Biochemist: Which surface of the target, a chalcone isomerase domain-containing protein from Gammaproteobacteria, does this antibody Fv cover?

The target is: MKQASFYHNIVALIIAVFSAFTFGESSTTYVLQEKAKILEKTLIPTGYGLTKFLNKDFYLARFSIDESASYASVDDLVYIDAARRMEFKFVLDKVSGRTFWRRLSQGMKINNDREALKDNIVFVKQLKTFFKRAIKKGDIIRFDYHPDFGTRVYHNKRFLGEISGEFYRFIVNVWFGNRPPSNRFKDGLLGRNGDDYAINMQQRFEAE

The starting design is: VH: EVQLQQSGTVLARPGTSVKMSCKASGYTFTNYPMHWVKQRPGQGLEWIGSINPYTGRINYKQKFKGKAKLTAVTSASTAYMEVNSLTNEDSAVYYCTRLTVTLDGGYWGQGTLVTVSA VL: DIQMTQTTSSLSASLGDRVTIGCRASQDIQPLLNWYQQKPDGAVRLLIYYANQLASGVPSRFSGSGSGTHFSLTISNLEQEDIGTYFCHQGFPPPHTFGSGTKLEIK

Predicted structure:
Amino acid sequence: MKQASFYHNIVALIIAVFSAFTFGESSTTYVLQEKAKILEKTLIPTGYGLTKFLNKDFYLARFSIDESASYASVDDLVYIDAARRMEFKFVLDKVSGRTFWRRLSQGMKINNDREALKDNIVFVKQLKTFFKRAIKKGDIIRFDYHPDFGTRVYHNKRFLGEISGEFYRFIVNVWFGNRPPSNRFKDGLLGRNGDDYAINMQQRFEAE
Amino acid sequence: EVQLQQSGTVLARPGTSVKMSCKASGYTFTNYPMHWVKQRPGQGLEWIGSINPYTGRINYKQKFKGKAKLTAVTSASTAYMEVNSLTNEDSAVYYCTRLTVTLDGGYWGQGTLVTVSA
Amino acid sequence: DIQMTQTTSSLSASLGDRVTIGCRASQDIQPLLNWYQQKPDGAVRLLIYYANQLASGVPSRFSGSGSGTHFSLTISNLEQEDIGTYFCHQGFPPPHTFGSGTKLEIK
Repeated sequence: MKQASFYHNIVALIIAVFSAFTFGESSTTYVLQEKAKILEKTLIPTGYGLTKFLNKDFYLARFSIDESASYASVDDLVYIDAARRMEFKFVLDKVSGRTFWRRLSQGMKINNDREALKDNIVFVKQLKTFFKRAIKKGDIIRFDYHPDFGTRVYHNKRFLGEISGEFYRFIVNVWFGNRPPSNRFKDGLLGRNGDDYAINMQQRFEAE
Repeated sequence: EVQLQQSGTVLARPGTSVKMSCKASGYTFTNYPMHWVKQRPGQGLEWIGSINPYTGRINYKQKFKGKAKLTAVTSASTAYMEVNSLTNEDSAVYYCTRLTVTLDGGYWGQGTLVTVSA
Repeated sequence: DIQMTQTTSSLSASLGDRVTIGCRASQDIQPLLNWYQQKPDGAVRLLIYYANQLASGVPSRFSGSGSGTHFSLTISNLEQEDIGTYFCHQGFPPPHTFGSGTKLEIK
């Protein structure tokens, strides 16, 4: 199902894979998914990654940023005042909300300045309250940032909550910080693992 | 305890400007945007705009662009709003608030009454 | 801009009554709807956030319901201190907008 077929349920055409450095060379053409939006901002993926737990695939991730944003470094993706989205599509059959929270909170602890995180403890406690439901295979956990609302968190279509201000940097640093789940995962989100990896991860993320 | 303490009542003449303050305490000032809301006598609430003291980002409702100016001094945990070219339509109570859809305990200042008369 | 409509501008009720105040959004705002109480002296207090979540320190006789475009605030067992004006508020998308308010008086 290539460029020549367009359906009203497949609403977009891939024009280019030029968004930053994420998809490698422009010689590859995809069936374009409908572009994601946060309020008025249209997003474009920077890359895809896979992480493992006890040698099993755990979740696939996709990071996306405002298509108009300029960035030159990983620090820009953490601190930039532009709309951003981190999505996790789960591969394991079931993950408890408590297990997901433990991994998230540990990631925040090891990837953020201790005093800065302590100064934001009220938000950490608020974020913990969002993860009470079990997460099933195929479910998506989504973290959206927009300058106008801060952080919004979703489980599939369910809105879990909003955290005002700039707390998002502590969350996203779990995956872009100095101690990511793996360097291959972080490099995948940055589009640095080559075209074959990127196409494979995209196909898996978008599959039913 | 979170508190937003606003400056006192202002009596002003048409054509002048007023600058009012909102001093925050009981929380880290840079962690939350500060919002401003107008209420004319007997009227409802109207959002003016917001300032994010961490990023410096300012958003205005369109009708208040050029009319209101939002600033903040992070070292003093204080937000300011200046309303220029005052007319009778600017006579109102102005509130500062951590106006949010998500946080337990949305907090409002006590309001600043501005009366514009010749 | 999203228009928030409260069709009832004032409401008179007796102590102990159950009162329901409605609010409609001009488009889908999910459960991102707040209710505020403004006391006669002008003090403003958050009652409900996310359409149905009770703010800290708010009595359980207050409750909210709804999603999408139709929302309501219910006060059960009305008390004297419940006198005031009740506003619904949506925070996203910008600009923030409020309903015109419903003034609650005790007979």

Structural biologist: It spans the target's helix around Phe123, the strands carrying Arg152 and Phe159, and the acidic loops around Asp148 and Glu166. All structures and binding effects here are computed estimates, untested by experiment. Antibody residues are marked VH or VL and numbered sequentially along each chain.

Biochemist: Each step builds on the best design so far. Is VH p.Thr102Gly with VL p.Gln30Glu predicted to gain or lose affinity?

Structural biologist: Predicted to lose a great deal. VH Thr102 hydrogen-bonds to the backbone of target Glu162, while VL Gln30 grazes target Tyr154 and Phe159. The variant has no reliable placement, so its contacts are unknown and neither mutation can be singled out.

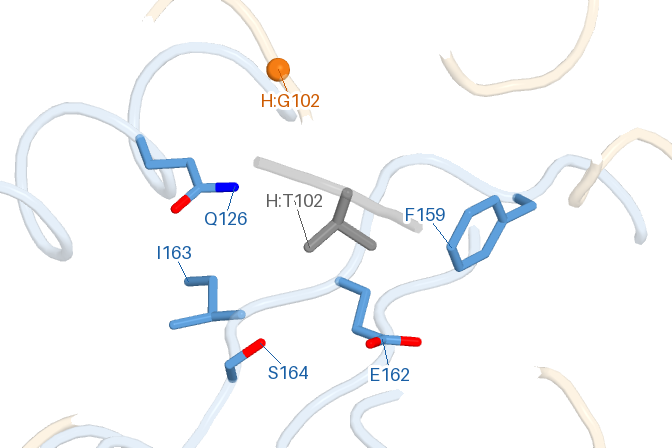
VH p.Thr102Gly near target Gln126 and Glu162, with the old residue gray, the new one orange and target residues blue. Throughout, dashed lines are the polar contacts of just the one model drawn; the text goes by what most predictions agree on, which may be fewer bonds.

Biochemist: How would you classify VH p.Tyr54Glu with VH p.Thr55Arg: enhancing, neutral or detrimental?

Structural biologist: Detrimental, by prediction. In CDR-H2, both original residues rest against target Glu166, and VH Tyr54 also meets target Arg169. VH Glu54 now forms a salt bridge with that arginine, and VH Arg55 pairs with target Asp81 and Glu166. However, it also approaches target Arg84, and VH Thr28 loses its hydrogen bond to target Asp119. Repulsion and the cost of stripping water from charges may outweigh the gains.

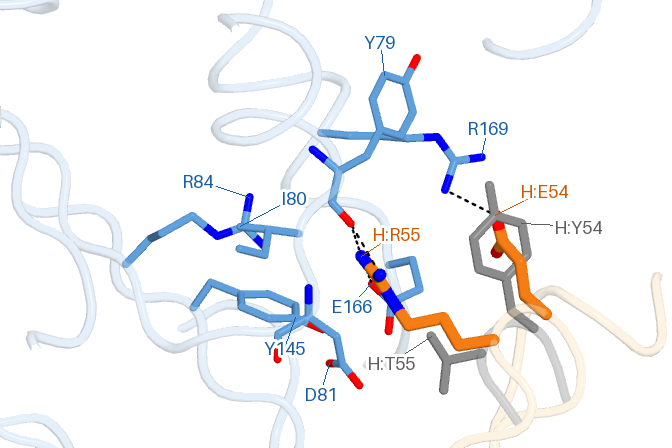
VH p.Tyr54Glu and p.Thr55Arg with target Asp81, Arg84, Glu166 and Arg169.

Biochemist: Does VH p.Tyr32Trp with VH p.Thr100Leu improve predicted binding, or is it a liability?

Structural biologist: It's a large predicted liability. VH Tyr32 lies against target Phe123, and VH Thr100 skims target Glu162 and Ser164. The bulkier replacements may not fit, though the modelled complex is too uncertain to show it.

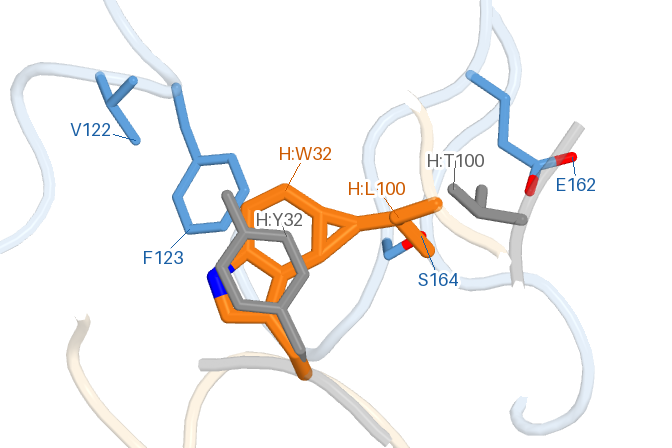
VH p.Tyr32Trp and p.Thr100Leu with target Phe123, Glu162 and Ser164.

Biochemist: In your view, should VH p.Arg57Val with VL p.Leu32Gln be expected to make the antibody stick better?

Structural biologist: No, predicted binding is far worse, with no dependable arrangement. VH Arg57 forms salt bridges with target Asp81 and Asp148, which valine cannot do. Glutamine also puts a polar group where VL Leu32 meets the ring of target Phe159. Either change could be responsible.

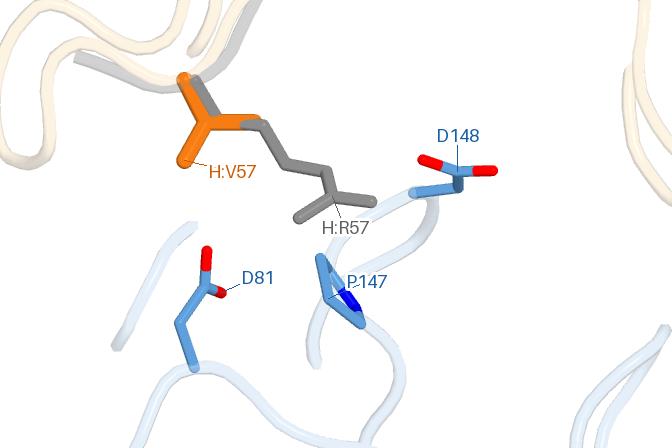
VH p.Arg57Val with target Asp81, Pro147 and Asp148.

Biochemist: Is computed affinity likely to rise or fall with VH p.Pro33Ser and VL p.Tyr50Ile?

Structural biologist: It is expected to fall sharply. VH Pro33 sits against target Gly165. VL Tyr50 covers target Phe159 and Gly161 and hydrogen-bonds to the Glu162 backbone. Glycines leave exposed backbone that rings can lie against, so losing the rings may matter, but the new contacts are unresolved.

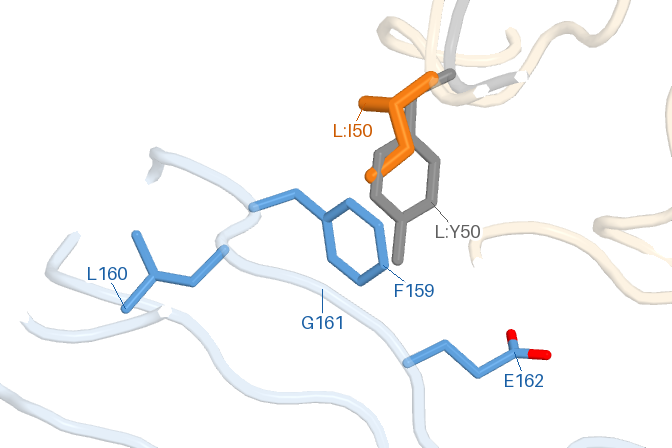
VL p.Tyr50Ile with target Phe159, Gly161 and Glu162.

Biochemist: Is VH p.Thr102Gly with VL p.Ile29Val enhancing, neutral or detrimental?

Structural biologist: Enhancing in the predictions, and both mutations carry forward. VH Gly102 gives up threonine's bond to target Glu162 and only brushes target Gln126, while VH Asp104 gains contact with target Val122. Glycine may let CDR-H3 settle toward the helix. VL position 29 has no consistent target contact before or after. Since the same glycine appears in the first step, suspicion there shifts to VL Glu30.

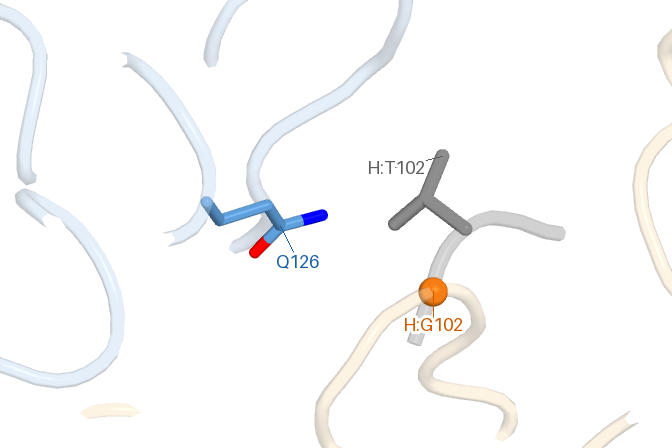
VH p.Thr102Gly beside target Gln126.

Biochemist: Is VH p.Arg57Ile with VL p.Pro94Asn an improvement or a liability?

Structural biologist: A severe liability for expected binding. VH Arg57 pairs with target Asp148, and VL Pro94 touches that aspartate and target Leu39. The variant cannot be placed reliably, perhaps because both chains lose their hold on the same loop.

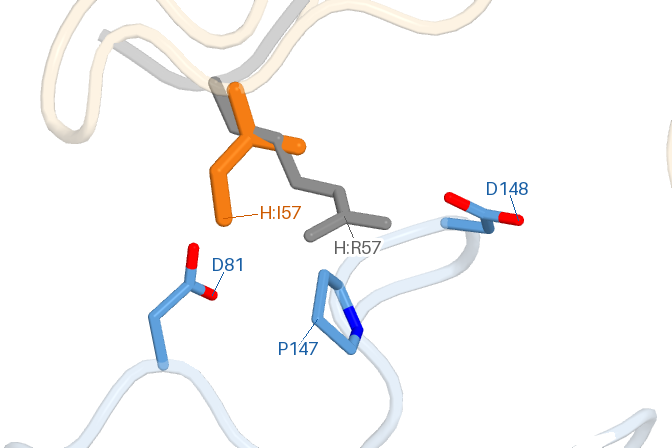
VH p.Arg57Ile with target Asp81, Pro147 and Asp148.

Biochemist: Would you expect tighter binding from VH p.Thr55Asn and p.Arg57Trp with VL p.Leu32Tyr and p.Phe92His?

Structural biologist: No, I expect much weaker binding. Beforehand, VH Thr55 contacts target Glu166, VL Leu32 meets target Phe159, and VL Phe92 meets target Leu39 and Arg152. No trustworthy structure emerges afterward. Losing the VH Arg57 salt bridge is again plausible, but the other mutations cloud the attribution.

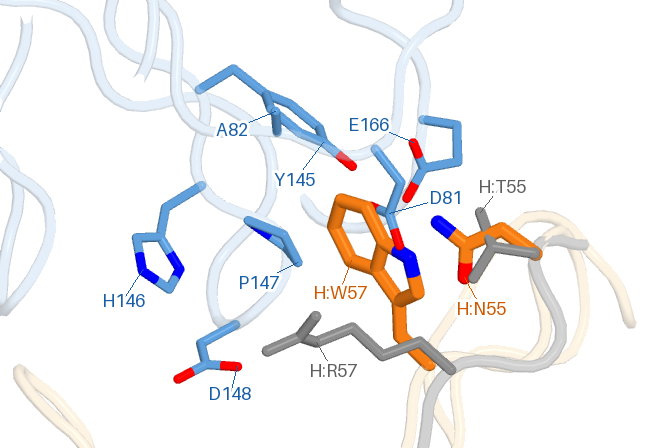
VH p.Arg57Trp and p.Thr55Asn with target Asp81, Asp148 and Glu166.

Biochemist: Is VL p.Gly91Arg with VL p.Phe92Val expected to gain or lose affinity?

Structural biologist: Likely neither; predicted affinity roughly holds, and the pair is not kept. In CDR-L3, VL Gly91 only grazes target Arg152. Both new residues bond to it through their backbones, and VL Arg91 adds a salt bridge to target Glu162. The ring's contacts with target Leu39 and Arg152 disappear, as does that of VH Asp104 with target Val122, so gains and losses may cancel.

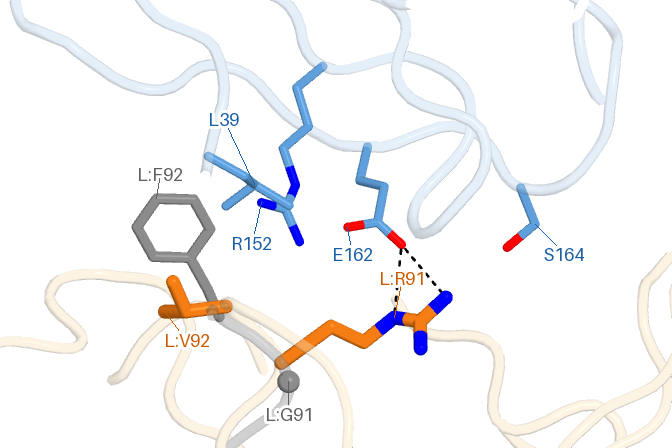
VL p.Gly91Arg and p.Phe92Val with target Leu39, Arg152 and Glu162.

Biochemist: How do you classify VH p.Asn31Thr, p.Tyr32Ala, p.Tyr54Glu and p.Leu103Arg together?

Structural biologist: Strongly detrimental, as computed. VH Asn31 and Tyr32 lean on target Phe123, VH Leu103 on target Gln126, and VH Tyr54 on target Glu166. Removing so much aromatic and nonpolar surface may undo the fit, although there is no credible new pose to inspect.

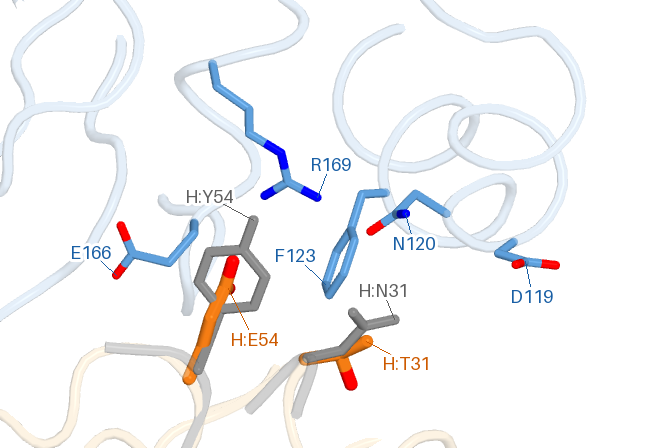
VH p.Asn31Thr and p.Tyr54Glu with target Asp119, Phe123, Glu166 and Arg169.

Biochemist: Does VH p.Tyr54Leu with VL p.Pro31Arg help or hurt?

Structural biologist: It improves predicted binding and becomes the best design so far. VH Leu54 keeps tyrosine's contact with target Glu166. VL Arg31 trades proline's packing against target Phe159 for a hydrogen bond to its backbone. VL Tyr50 gains a bond to target Gln126, and the VL Phe92 backbone one to target Arg152, although some other packing on target Phe123 and Phe159 is lost. Either mutation could drive this adjustment.

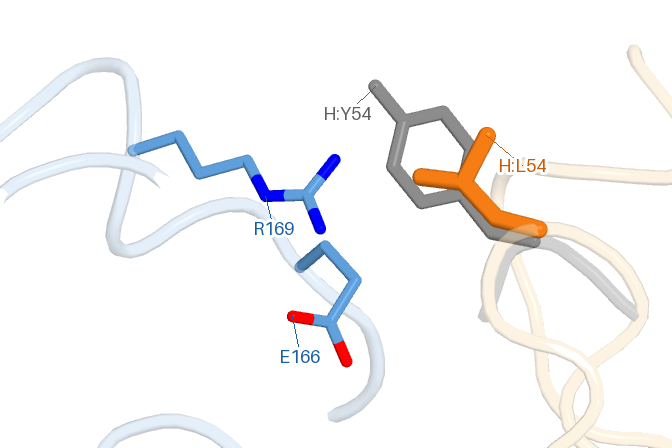
VH p.Tyr54Leu with target Glu166 and Arg169.

Biochemist: Is the antibody expected to stick better with VH p.Asn31Phe and p.Thr100Gln plus VL p.Gln30Glu and p.Phe92Tyr?

Structural biologist: No, modelled binding is far worse, and the geometry is uncertain. Phenylalanine cannot reproduce the hydrogen bond from VH Asn31 to target Asp119. VH Thr100 and VL Gln30 lightly touch target Ser164 and Phe159, respectively, while VL Phe92 lies against target Arg152. VL Glu30 is again a suspect, without being isolated.

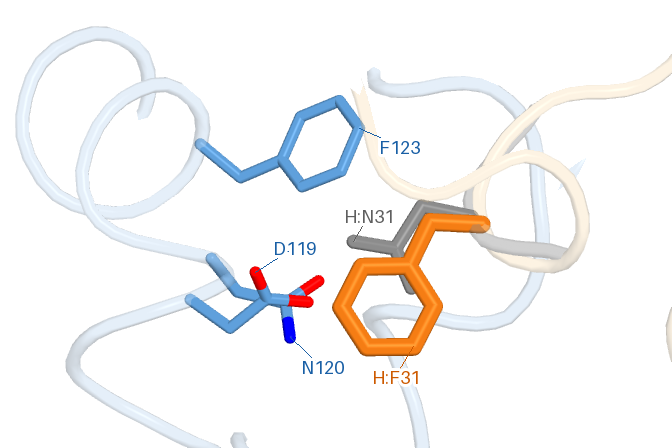
VH p.Asn31Phe with target Asp119, Asn120 and Phe123.

Biochemist: Is VH p.Asn59Tyr with VL p.Tyr50Val predicted to gain or lose affinity?

Structural biologist: Its predicted affinity drops greatly. VH Asn59 hydrogen-bonds to target Asp148, and VL Tyr50 to target Gln126 and the Glu162 backbone. No convincing complex results. Valine, like isoleucine earlier, lacks tyrosine's reach and hydroxyl, which may explain both results.

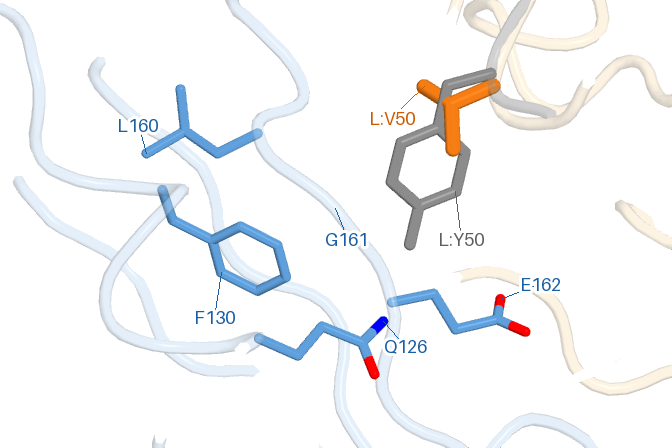
VL p.Tyr50Val with target Gln126, Gly161 and Glu162.

Biochemist: Enhancing, neutral or detrimental: VH p.Leu54Ser with VL p.Arg31Phe?

Structural biologist: Predicted to be heavily detrimental. Serine offers target Glu166 less packing surface than leucine, and phenylalanine's side chain cannot bond to the backbone of target Phe159 as arginine's does. Both explanations are inferences, since the variant's position is unsettled.

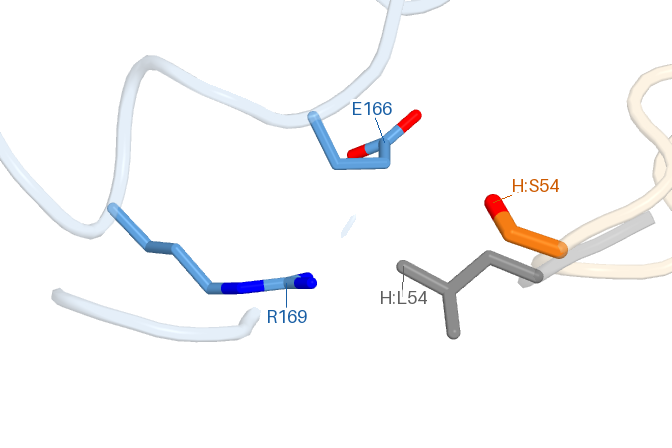
VH p.Leu54Ser with target Glu166 and Arg169.

Biochemist: Is VH p.Gly106Leu with VL p.Arg31Pro, p.Gly91Ser and p.Phe92Tyr an improvement or a liability?

Structural biologist: It improves computed binding, and the whole set is kept. VL Pro31 again rests on target Phe159, replacing arginine's bond, which therefore seems dispensable. VL Ser91 and Tyr92 retain the backbone bonds to target Arg152, while the ring's contact moves from there to target Leu39. VH Asn31 regains target Phe123 and bonds to the Asp119 backbone, as earlier bonds to that aspartate vanish, and VH Thr100 settles against target Ser164. VH position 106 makes no lasting target contact either way, so contacts leave its role unexplained.

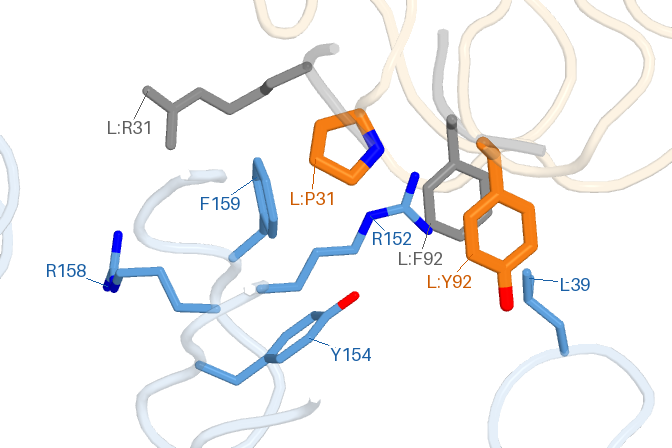
VL p.Phe92Tyr and p.Arg31Pro with target Leu39, Arg152 and Phe159.

Biochemist: Do you expect VH p.Asn52His with VL p.Ser91Leu to make it stick better?

Structural biologist: No, predicted binding is worse. VH Asn52 hydrogen-bonds to target Glu166, whereas histidine instead leans on target Gly165. VH Pro33 and Leu54 lose contacts with that loop, suggesting that the ring displaces its neighbours. VL Leu91 keeps the backbone bond to target Arg152, making histidine the likelier cause.

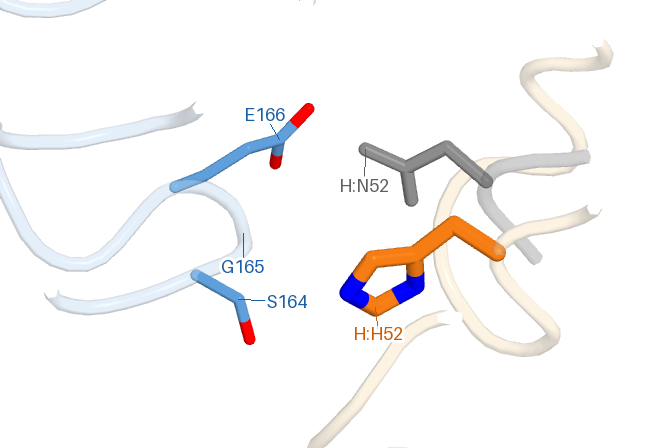
VH p.Asn52His with target Ser164, Gly165 and Glu166.

Biochemist: Which design comes out best overall?

Structural biologist: The one carrying VH p.Tyr54Leu, p.Thr102Gly and p.Gly106Leu with VL p.Ile29Val, p.Gly91Ser and p.Phe92Tyr. It is predicted to be far better than the start, with a confidently modelled interface.

Its sequence is: VH: EVQLQQSGTVLARPGTSVKMSCKASGYTFTNYPMHWVKQRPGQGLEWIGSINPLTGRINYKQKFKGKAKLTAVTSASTAYMEVNSLTNEDSAVYYCTRLTVGLDGLYWGQGTLVTVSA VL: DIQMTQTTSSLSASLGDRVTIGCRASQDVQPLLNWYQQKPDGAVRLLIYYANQLASGVPSRFSGSGSGTHFSLTISNLEQEDIGTYFCHQSYPPPHTFGSGTKLEIK

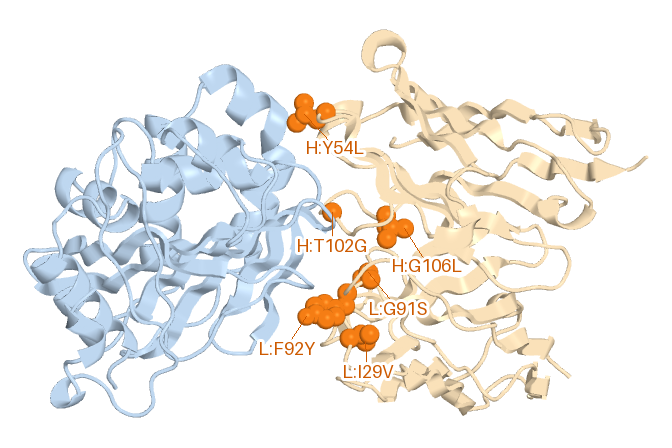
The final complex, with the target pale blue, the antibody pale orange and side chains that differ from the start as orange spheres.

Biochemist: What does this target want from a binder?

Structural biologist: At the acidic loops, the predictions favor a positive charge and compact hydrogen-bond donors: VH Arg57 for target Asp81 and Asp148, VH Asn59 for target Asp148, and VH Asn52 for target Glu166. Beside them, VH Pro33 and a leucine or tyrosine at VH 54 supply packing.

At the helix, they favor VH Asn31 and Tyr32 against target Phe123, with flexible VH Gly102 and nonpolar VH Leu103 near target Gln126. At the strands, they favor nonpolar VL Pro31 and Leu32 around target Phe159, the ring and hydroxyl of VL Tyr50, and backbone bonds from VL 91 and 92 to target Arg152.

They argue against removing VH Arg57, shortening VL Tyr50, enlarging VH Asn52 or Thr100, and placing glutamate at VL 30 or VH 54. Extra salt bridges alone do not ensure a predicted gain. Because every step combines mutations, each preference remains an inference.